Scientist: The target is holo-[acyl-carrier-protein] synthase from Streptococcus pyogenes. Its site spans helices, strands and loops, with hydrophobic side chains bordered by charged ones.

The target sequence is: MIVGHGIDLQEISAIEKVYQRNPRFAQKILTEQELAIFESFPYKRRLSYLAGRWSGKEAFAKAIGTGIGRLTFQDIEILNDVRGCPILTKSPFKGNSFISISHSGNYVQASVILEDKK

The starting minibinder, of 94 residues, is: SKRLKKLKRLAKKYGKKFLKKLGIKEDDPDYKELLESFERVMSAFEGETKEDKAAFAEVKLLPKIRRKLGKEYTLKEFIKDFEKAYDEFSKEFN

Computed backbone of the complex, before any changes:
Amino acid sequence: MIVGHGIDLQEISAIEKVYQRNPRFAQKILTEQELAIFESFPYKRRLSYLAGRWSGKEAFAKAIGTGIGRLTFQDIEILNDVRGCPILTKSPFKGNSFISISHSGNYVQASVILEDKK
Amino acid sequence: SKRLKKLKRLAKKYGKKFLKKLGIKEDDPDYKELLESFERVMSAFEGETKEDKAAFAEVKLLPKIRRKLGKEYTLKEFIKDFEKAYDEFSKEFN
């Protein structure tokens, strides 16, 4: 049964401005594994990746709603499967989680669906 | 829990105060989204510093606020207004 759905729409330029002013912003948002991947990219792809992970984690927070009182960006990890699709590899939700991330121009959008086990 | 309920109540209270100071009224079509974004910054991701929360608020709130207030509303003014709301929230919550 679907128990949560969250969507987030984010301007990439807003992320860029904060990141350029304080690059440690990325370390606050990204897990150690995500940060390593982020740092492997050229600059423009770094911004796209960071914005995508930010948006994905925001969408997760919206999907879980008020059910978790202590949620940090480090509690959520989004990596890619072998096909390059984003997957939630770390979260406090014990059921099934599904995520999609799409980029268009200056925007990124993430969608998270949470499902209880059958 | 009582702590989580208090956190959400105060985040909403000070979010409303923040938006009112900016002249953004409850009948504004973006009001609900702005308030929820403020509440999420304050209550979700608990344990982050004031500086971190200001950066998160800048990412979520400032672009939408500038579309309403114009570019005359500076980043410096935004940080000042947000940090004031955060300080008042923190004082009452703690």

Colleague: Every structure and binding outcome here is computed, not measured. Binder helix 3 lies across target V18, F25 and W54, and the preceding binder loop meets target L71 and F73. Each variant mutates the running best, initially this starting binder.

Scientist: What happens with F to V at position 45, F to A at 56, E to L at 58 and R to K at 67?

Colleague: The variant scores far below the start, and the model cannot place it reliably. Binder F45 and F56 originally share target F73, while binder E58 and R67 pair with target R21 and E11. Losing both rings plausibly costs packing, but no mutation is isolated.

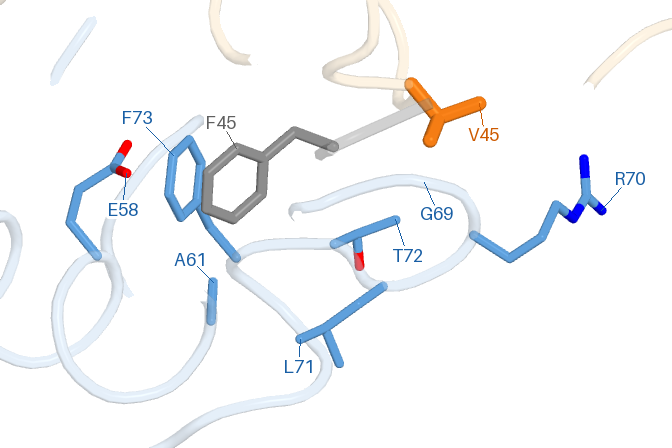
F to V at position 45, old side chain gray and new orange, with target residues including A61, L71 and F73 in blue. Here and below, any dashes link polar atoms that lie close in one sampled model; a bond that most other predictions lack is treated as absent in the text.

Scientist: And V to I at position 59?

Colleague: The predicted effect is positive, making this the running best. Isoleucine keeps the backbone hydrogen bond to target Q10 and the packing against target I15, V18, F25 and W54. It also rests against target Q10 and A14, so its extra carbon may improve the fit here.

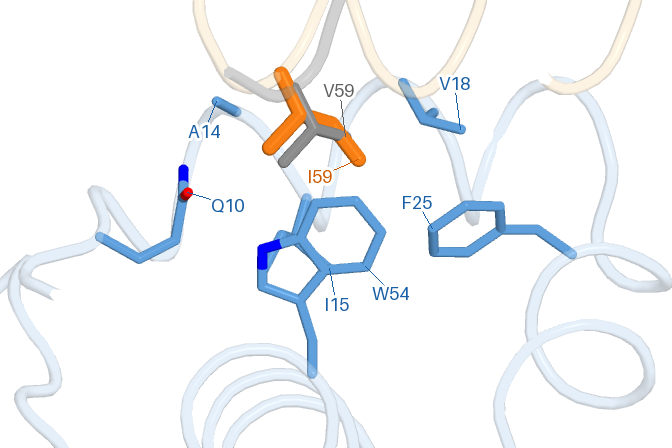
V to I at position 59, among target Q10, A14, I15 and W54.

Scientist: What about E to N at position 46, D to Q at 52, K to M at 60 and R to N at 67?

Colleague: That is expected to hurt greatly. The neutral replacements lose salt bridges to target R70, K28, D8 and E11, respectively, and the binder shifts. Their combined loss is a likely cause.

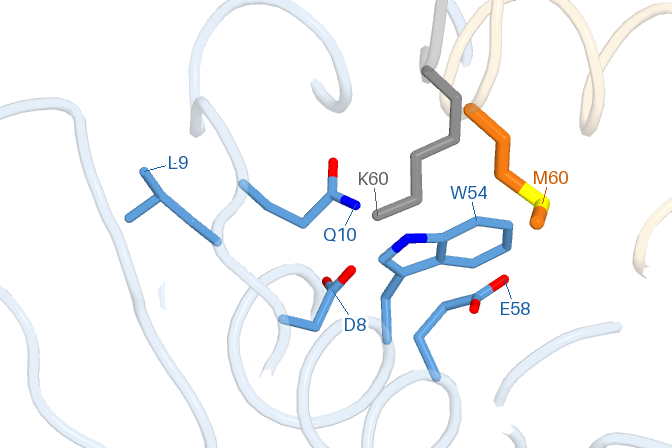
K to M at position 60, near target D8, Q10, W54 and E58.

Scientist: How does E to K at position 83 fare?

Colleague: It probably scores below the running best. Neither side chain on binder helix 4 steadily touches the target, so direct contacts offer no explanation.

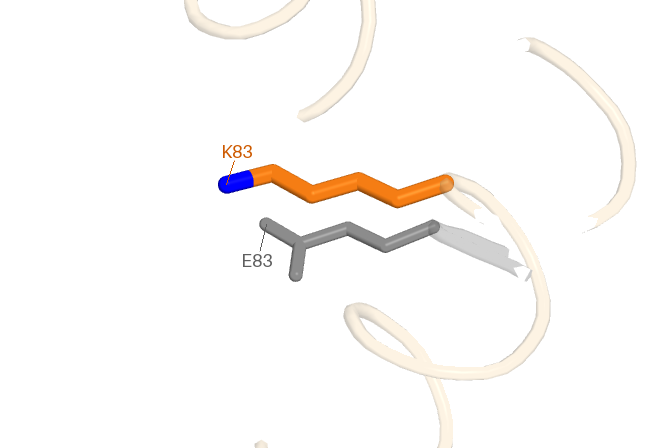
E to K at position 83, with no target residue close enough to draw.

Scientist: Suppose we combine S to D at position 37, F to Y at 45 and I to V at 59.

Colleague: The prediction is essentially unchanged. Tyrosine adds hydrogen bonds to target E58 and the target K57 backbone but packs less widely, as does valine. Position 37 stays off the interface. Gains and losses may cancel, and the running best stays.

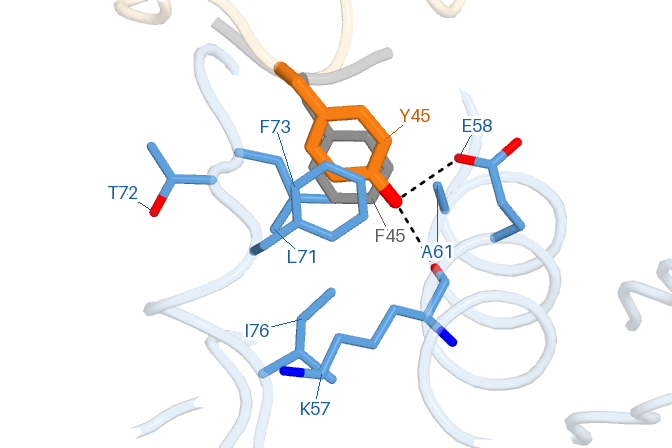
F to Y at position 45, beside target K57, E58, L71 and F73.

Scientist: And A to V at position 44, I to V at 59 and R to K at 67?

Colleague: It scores about level and is not kept. Binder V44 gains packing and a backbone hydrogen bond with target L71, while binder V59 loses target A14 and F25. Lysine, still positive, preserves the salt bridge to target E11.

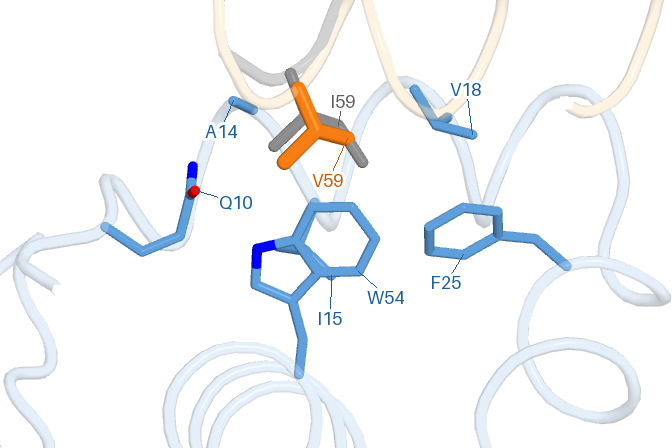
I to V at position 59, with target A14, V18, F25 and W54.

Scientist: What of R to W at position 40, D to Y at 52 and F to W at 56?

Colleague: By the model, it is far less likely to bind, and no dependable arrangement emerges. Binder position 52 can no longer offer a charge to target K28, and larger rings may crowd target K62 or W54, though the blame cannot be divided.

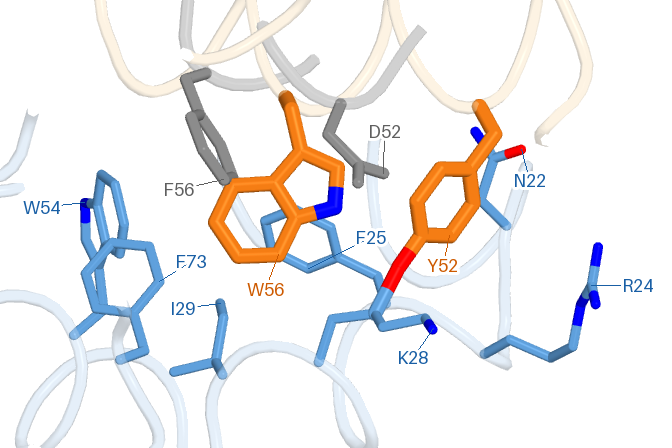
F to W at position 56 and D to Y at 52, near target F25, K28 and W54.

Scientist: Consider E to D at position 48, I to V at 59, R to K at 67 and E to K at 83.

Colleague: The predicted effect is neutral, so none carries forward. Binder D48 gains a salt bridge to target K28, perhaps offsetting the one position 67 loses with target E11.

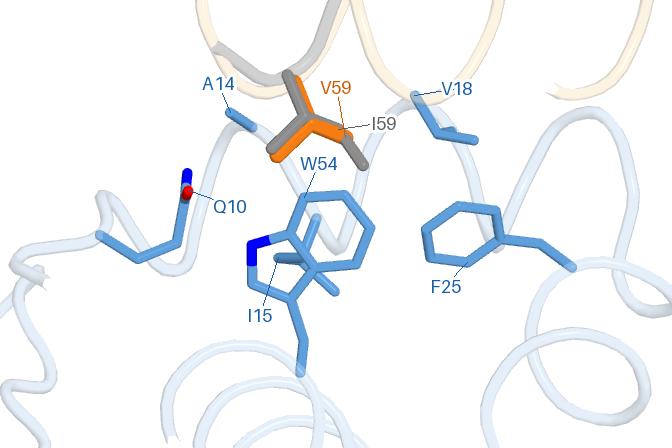
I to V at position 59, facing target Q10, I15, V18 and W54.

Scientist: How about F to M at position 45, F to M at 56 and L to Q at 75?

Colleague: This is expected to help, and it becomes the running best. The binder shifts, and its R40 gains packing against target E58 and a hydrogen bond to the target L71 backbone. Both methionines retain target F73 but cover less than the rings, while position 75 still only grazes target R21. The contacts don't clearly explain the gain.

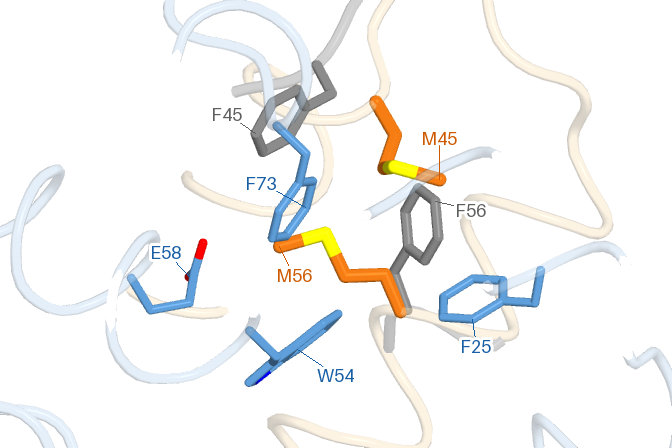
F to M at positions 45 and 56, the old binder overlaid on the new pose, near target F25, W54 and F73.

Scientist: And S to Y at position 43?

Colleague: The predicted effect is strongly negative. Tyrosine forms hydrogen bonds to the backbone of target I68 and G69, but binder R40 loses its new contacts. A bulky ring in this loop may disturb its neighbors.

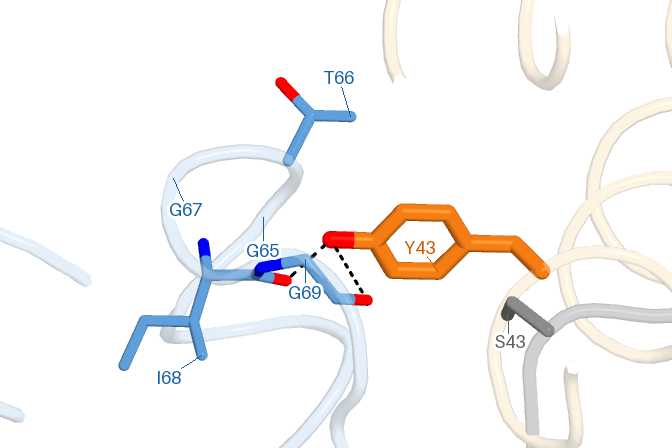
S to Y at position 43, beside target T66, I68 and G69.

Scientist: What comes of E to G at position 46, E to Y at 48, M to F at 56 and Q to L at 75?

Colleague: It roughly ties with the running best, which stays. Salt bridges to target R70 and K28 disappear as the binder shifts. Binder F56 regains target F25 and I29, and binder Y48 hydrogen bonds to the target backbone, possibly compensating.

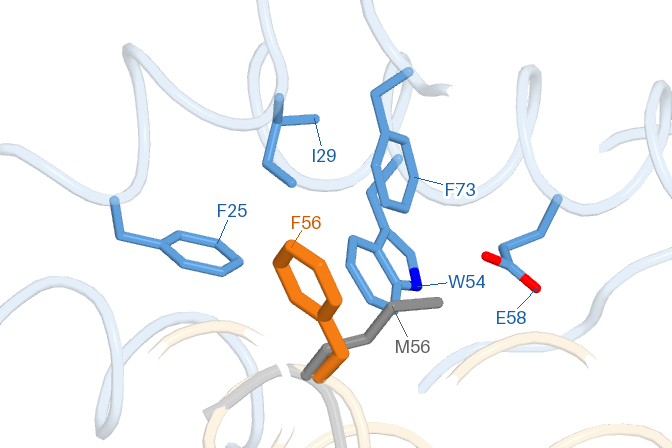
M to F at position 56, among target F25, I29, W54 and F73.

Scientist: What does E to Y at position 58 do?

Colleague: It is expected to hurt. Tyrosine lies against target A14, K17 and V18 but gives up the salt bridge to target R21, and binder R67 loses target E11. This suggests that charge suits the spot better than extra packing.

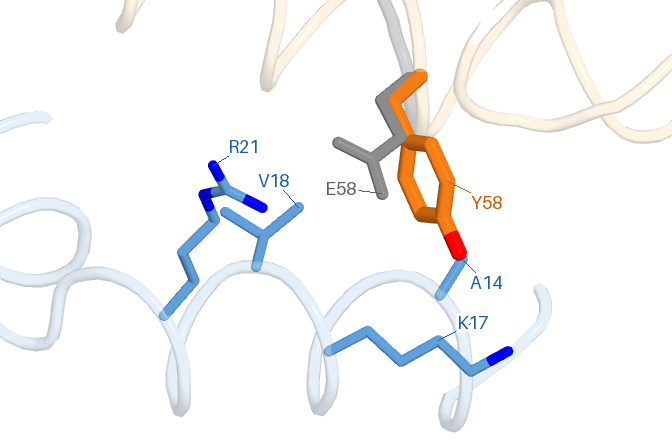
E to Y at position 58, near target A14, K17, V18 and R21.

Scientist: Take E to M at position 39, A to S at 44, E to G at 46 and M to F at 56.

Colleague: The prediction hardly moves, and nothing is kept. In a shifted pose, binder F56 again reaches target F25 and I29. Glycine drops the salt bridge to target R70, which binder S44 now touches, and position 39 makes no lasting contact.

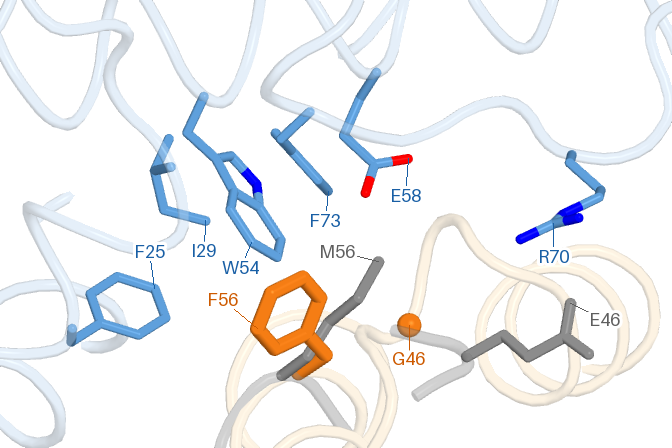
M to F at position 56 and E to G at 46, with target F25, I29, W54 and R70.

Scientist: And E to G at position 46, A to E at 55, M to F at 56 and I to V at 59?

Colleague: That scores slightly above the running best and replaces it. The binder shifts, its E55 adding a hydrogen bond to target N22 and a salt bridge to target K28. Binder F56 packs more broadly, V59 keeps the isoleucine's partners, and G46 lets go of target R70. The new polar contacts may contribute, but the credit belongs to the set.

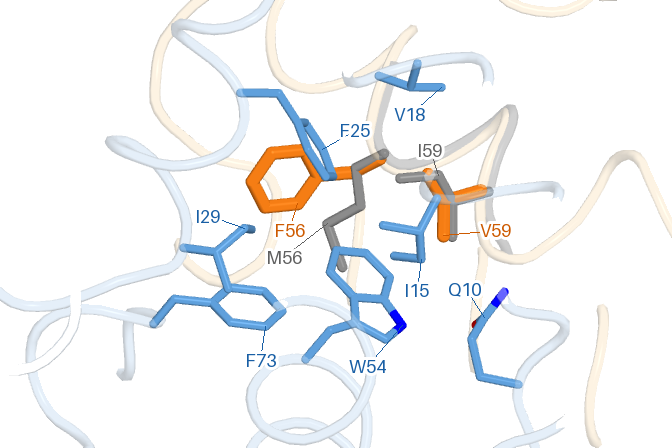
I to V at position 59 and M to F at 56, against target V18, F25, W54 and F73.

Scientist: How about S to D at position 37, A to T at 44 and M to F at 45?

Colleague: By the model, it is about as likely to bind, so the running best stands. Threonine hydrogen bonds to the backbone of target G69 and L71, and phenylalanine adds target K57, E58 and I76, without evident benefit.

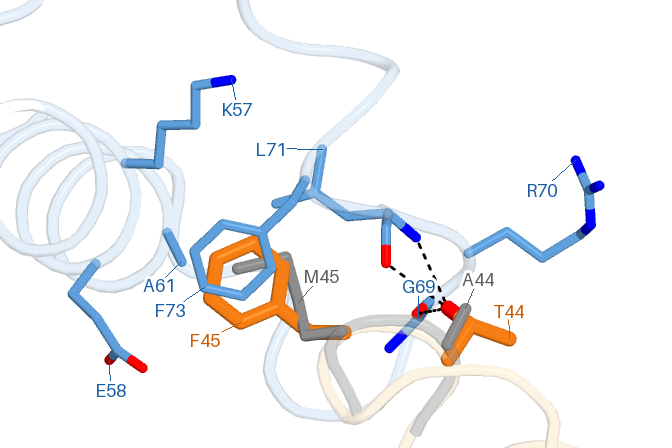
M to F at position 45 and A to T at 44, near target K57, G69 and L71.

Scientist: What about L to N at position 4, R to Y at 40, A to V at 44 and P to F at 63?

Colleague: It scores far below the running best, with no trustworthy placement. Beforehand, binder L4 touches target G69, binder R40 pairs with target E58, and binder P63 rests on target E11. Losing that charge or reshaping helix 3 could be responsible.

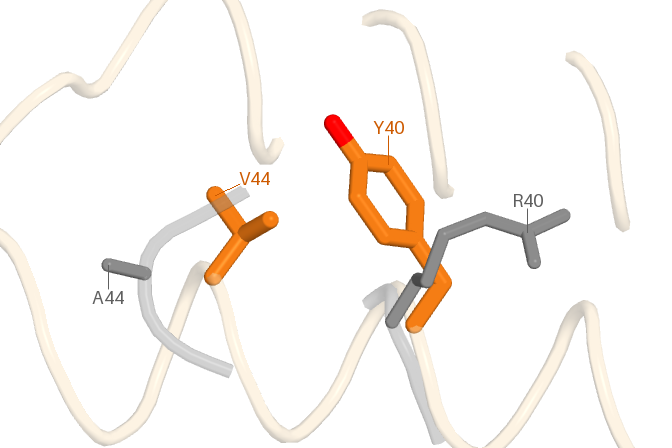
R to Y at position 40 and A to V at 44, the old binder overlaid on the new pose, with no target residue close enough to draw.

Scientist: Suppose we make M to F at position 45, E to A at 55, K to D at 71 and Q to L at 75.

Colleague: No real change is predicted, and the running best stays. Alanine loses target V18, N22 and K28, while phenylalanine gains target K57 and E58. Binder E55 therefore seems dispensable in this combination.

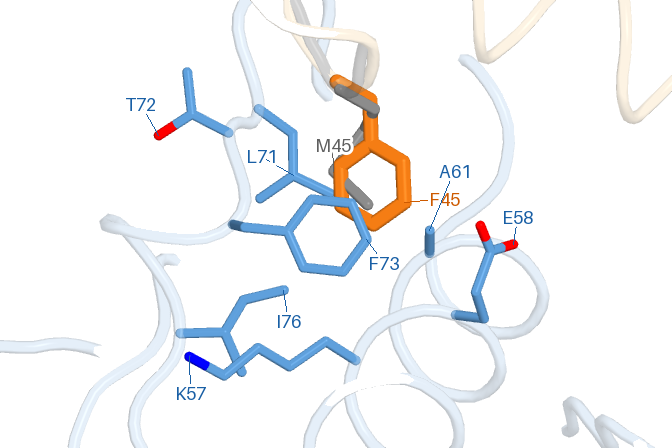
M to F at position 45, among target K57, E58, A61 and F73.

Scientist: And E to K at position 36, A to T at 44, M to F at 45 and Q to L at 75?

Colleague: It scores about the same and is not adopted. Threonine hydrogen bonds to the target L71 backbone and phenylalanine widens the packing, while positions 36 and 75 make little or no contact. Methionine apparently fills its space well enough.

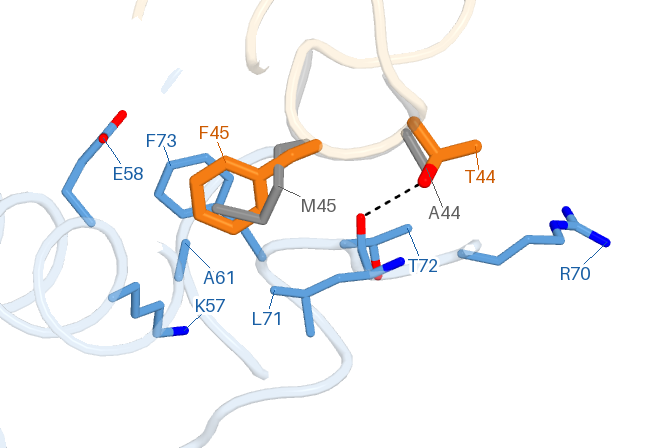
M to F at position 45 and A to T at 44, beside target A61, R70 and L71.

Scientist: What happens with M to W at position 45, K to L at 60 and R to K at 67?

Colleague: The predicted effect is neutral, leaving the running best in place. Leucine still lies against target W54 and E58 but loses the polar links to target D8 and Q10. Tryptophan's wider packing and hydrogen bond to target E58 may compensate, and binder K67 keeps the pairing with target E11.

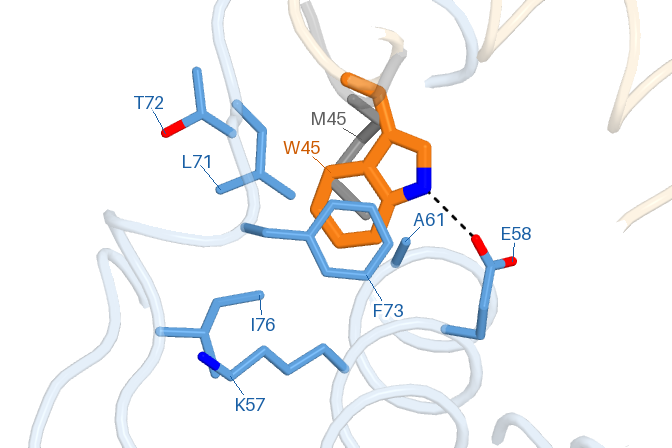
M to W at position 45, with target K57, E58, F73 and I76.

Scientist: Which design is best overall?

Colleague: The one carrying F to M at position 45, E to G at 46, A to E at 55 and L to Q at 75. It scores far above the start, with a confidently predicted interface.

Its sequence is: SKRLKKLKRLAKKYGKKFLKKLGIKEDDPDYKELLESFERVMSAMGGETKEDKAEFAEVKLLPKIRRKLGKEYTQKEFIKDFEKAYDEFSKEFN

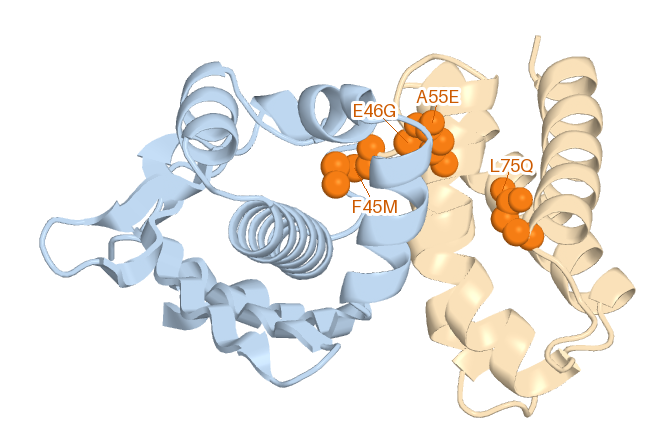
The final complex, target pale blue and binder pale orange, with side chains that differ from the start as orange spheres.

Scientist: So what does this target want from a binder?

Colleague: The predictions favor a hydrophobic center: F or M at binder position 56 against target W54 and F73, and V or I at 59 against target I15 and V18. Binder position 45, beside target F73, accepts methionine or an aromatic ring.

Around that center, they favor complementary charges: acidic binder residues at 52, and optionally 55, for target K28, and at 58 for target R21. Basic binder residues at 40, 60 and 67 face target E58, D8 and E11, although leucine at 60 is tolerated in one combination.

They disfavor tyrosine at binder position 43 or 58. With the caution that the following mutations come in groups, they also argue against very small side chains at 45 and 56 together, removing several salt bridges at once, or putting an aromatic ring at 40.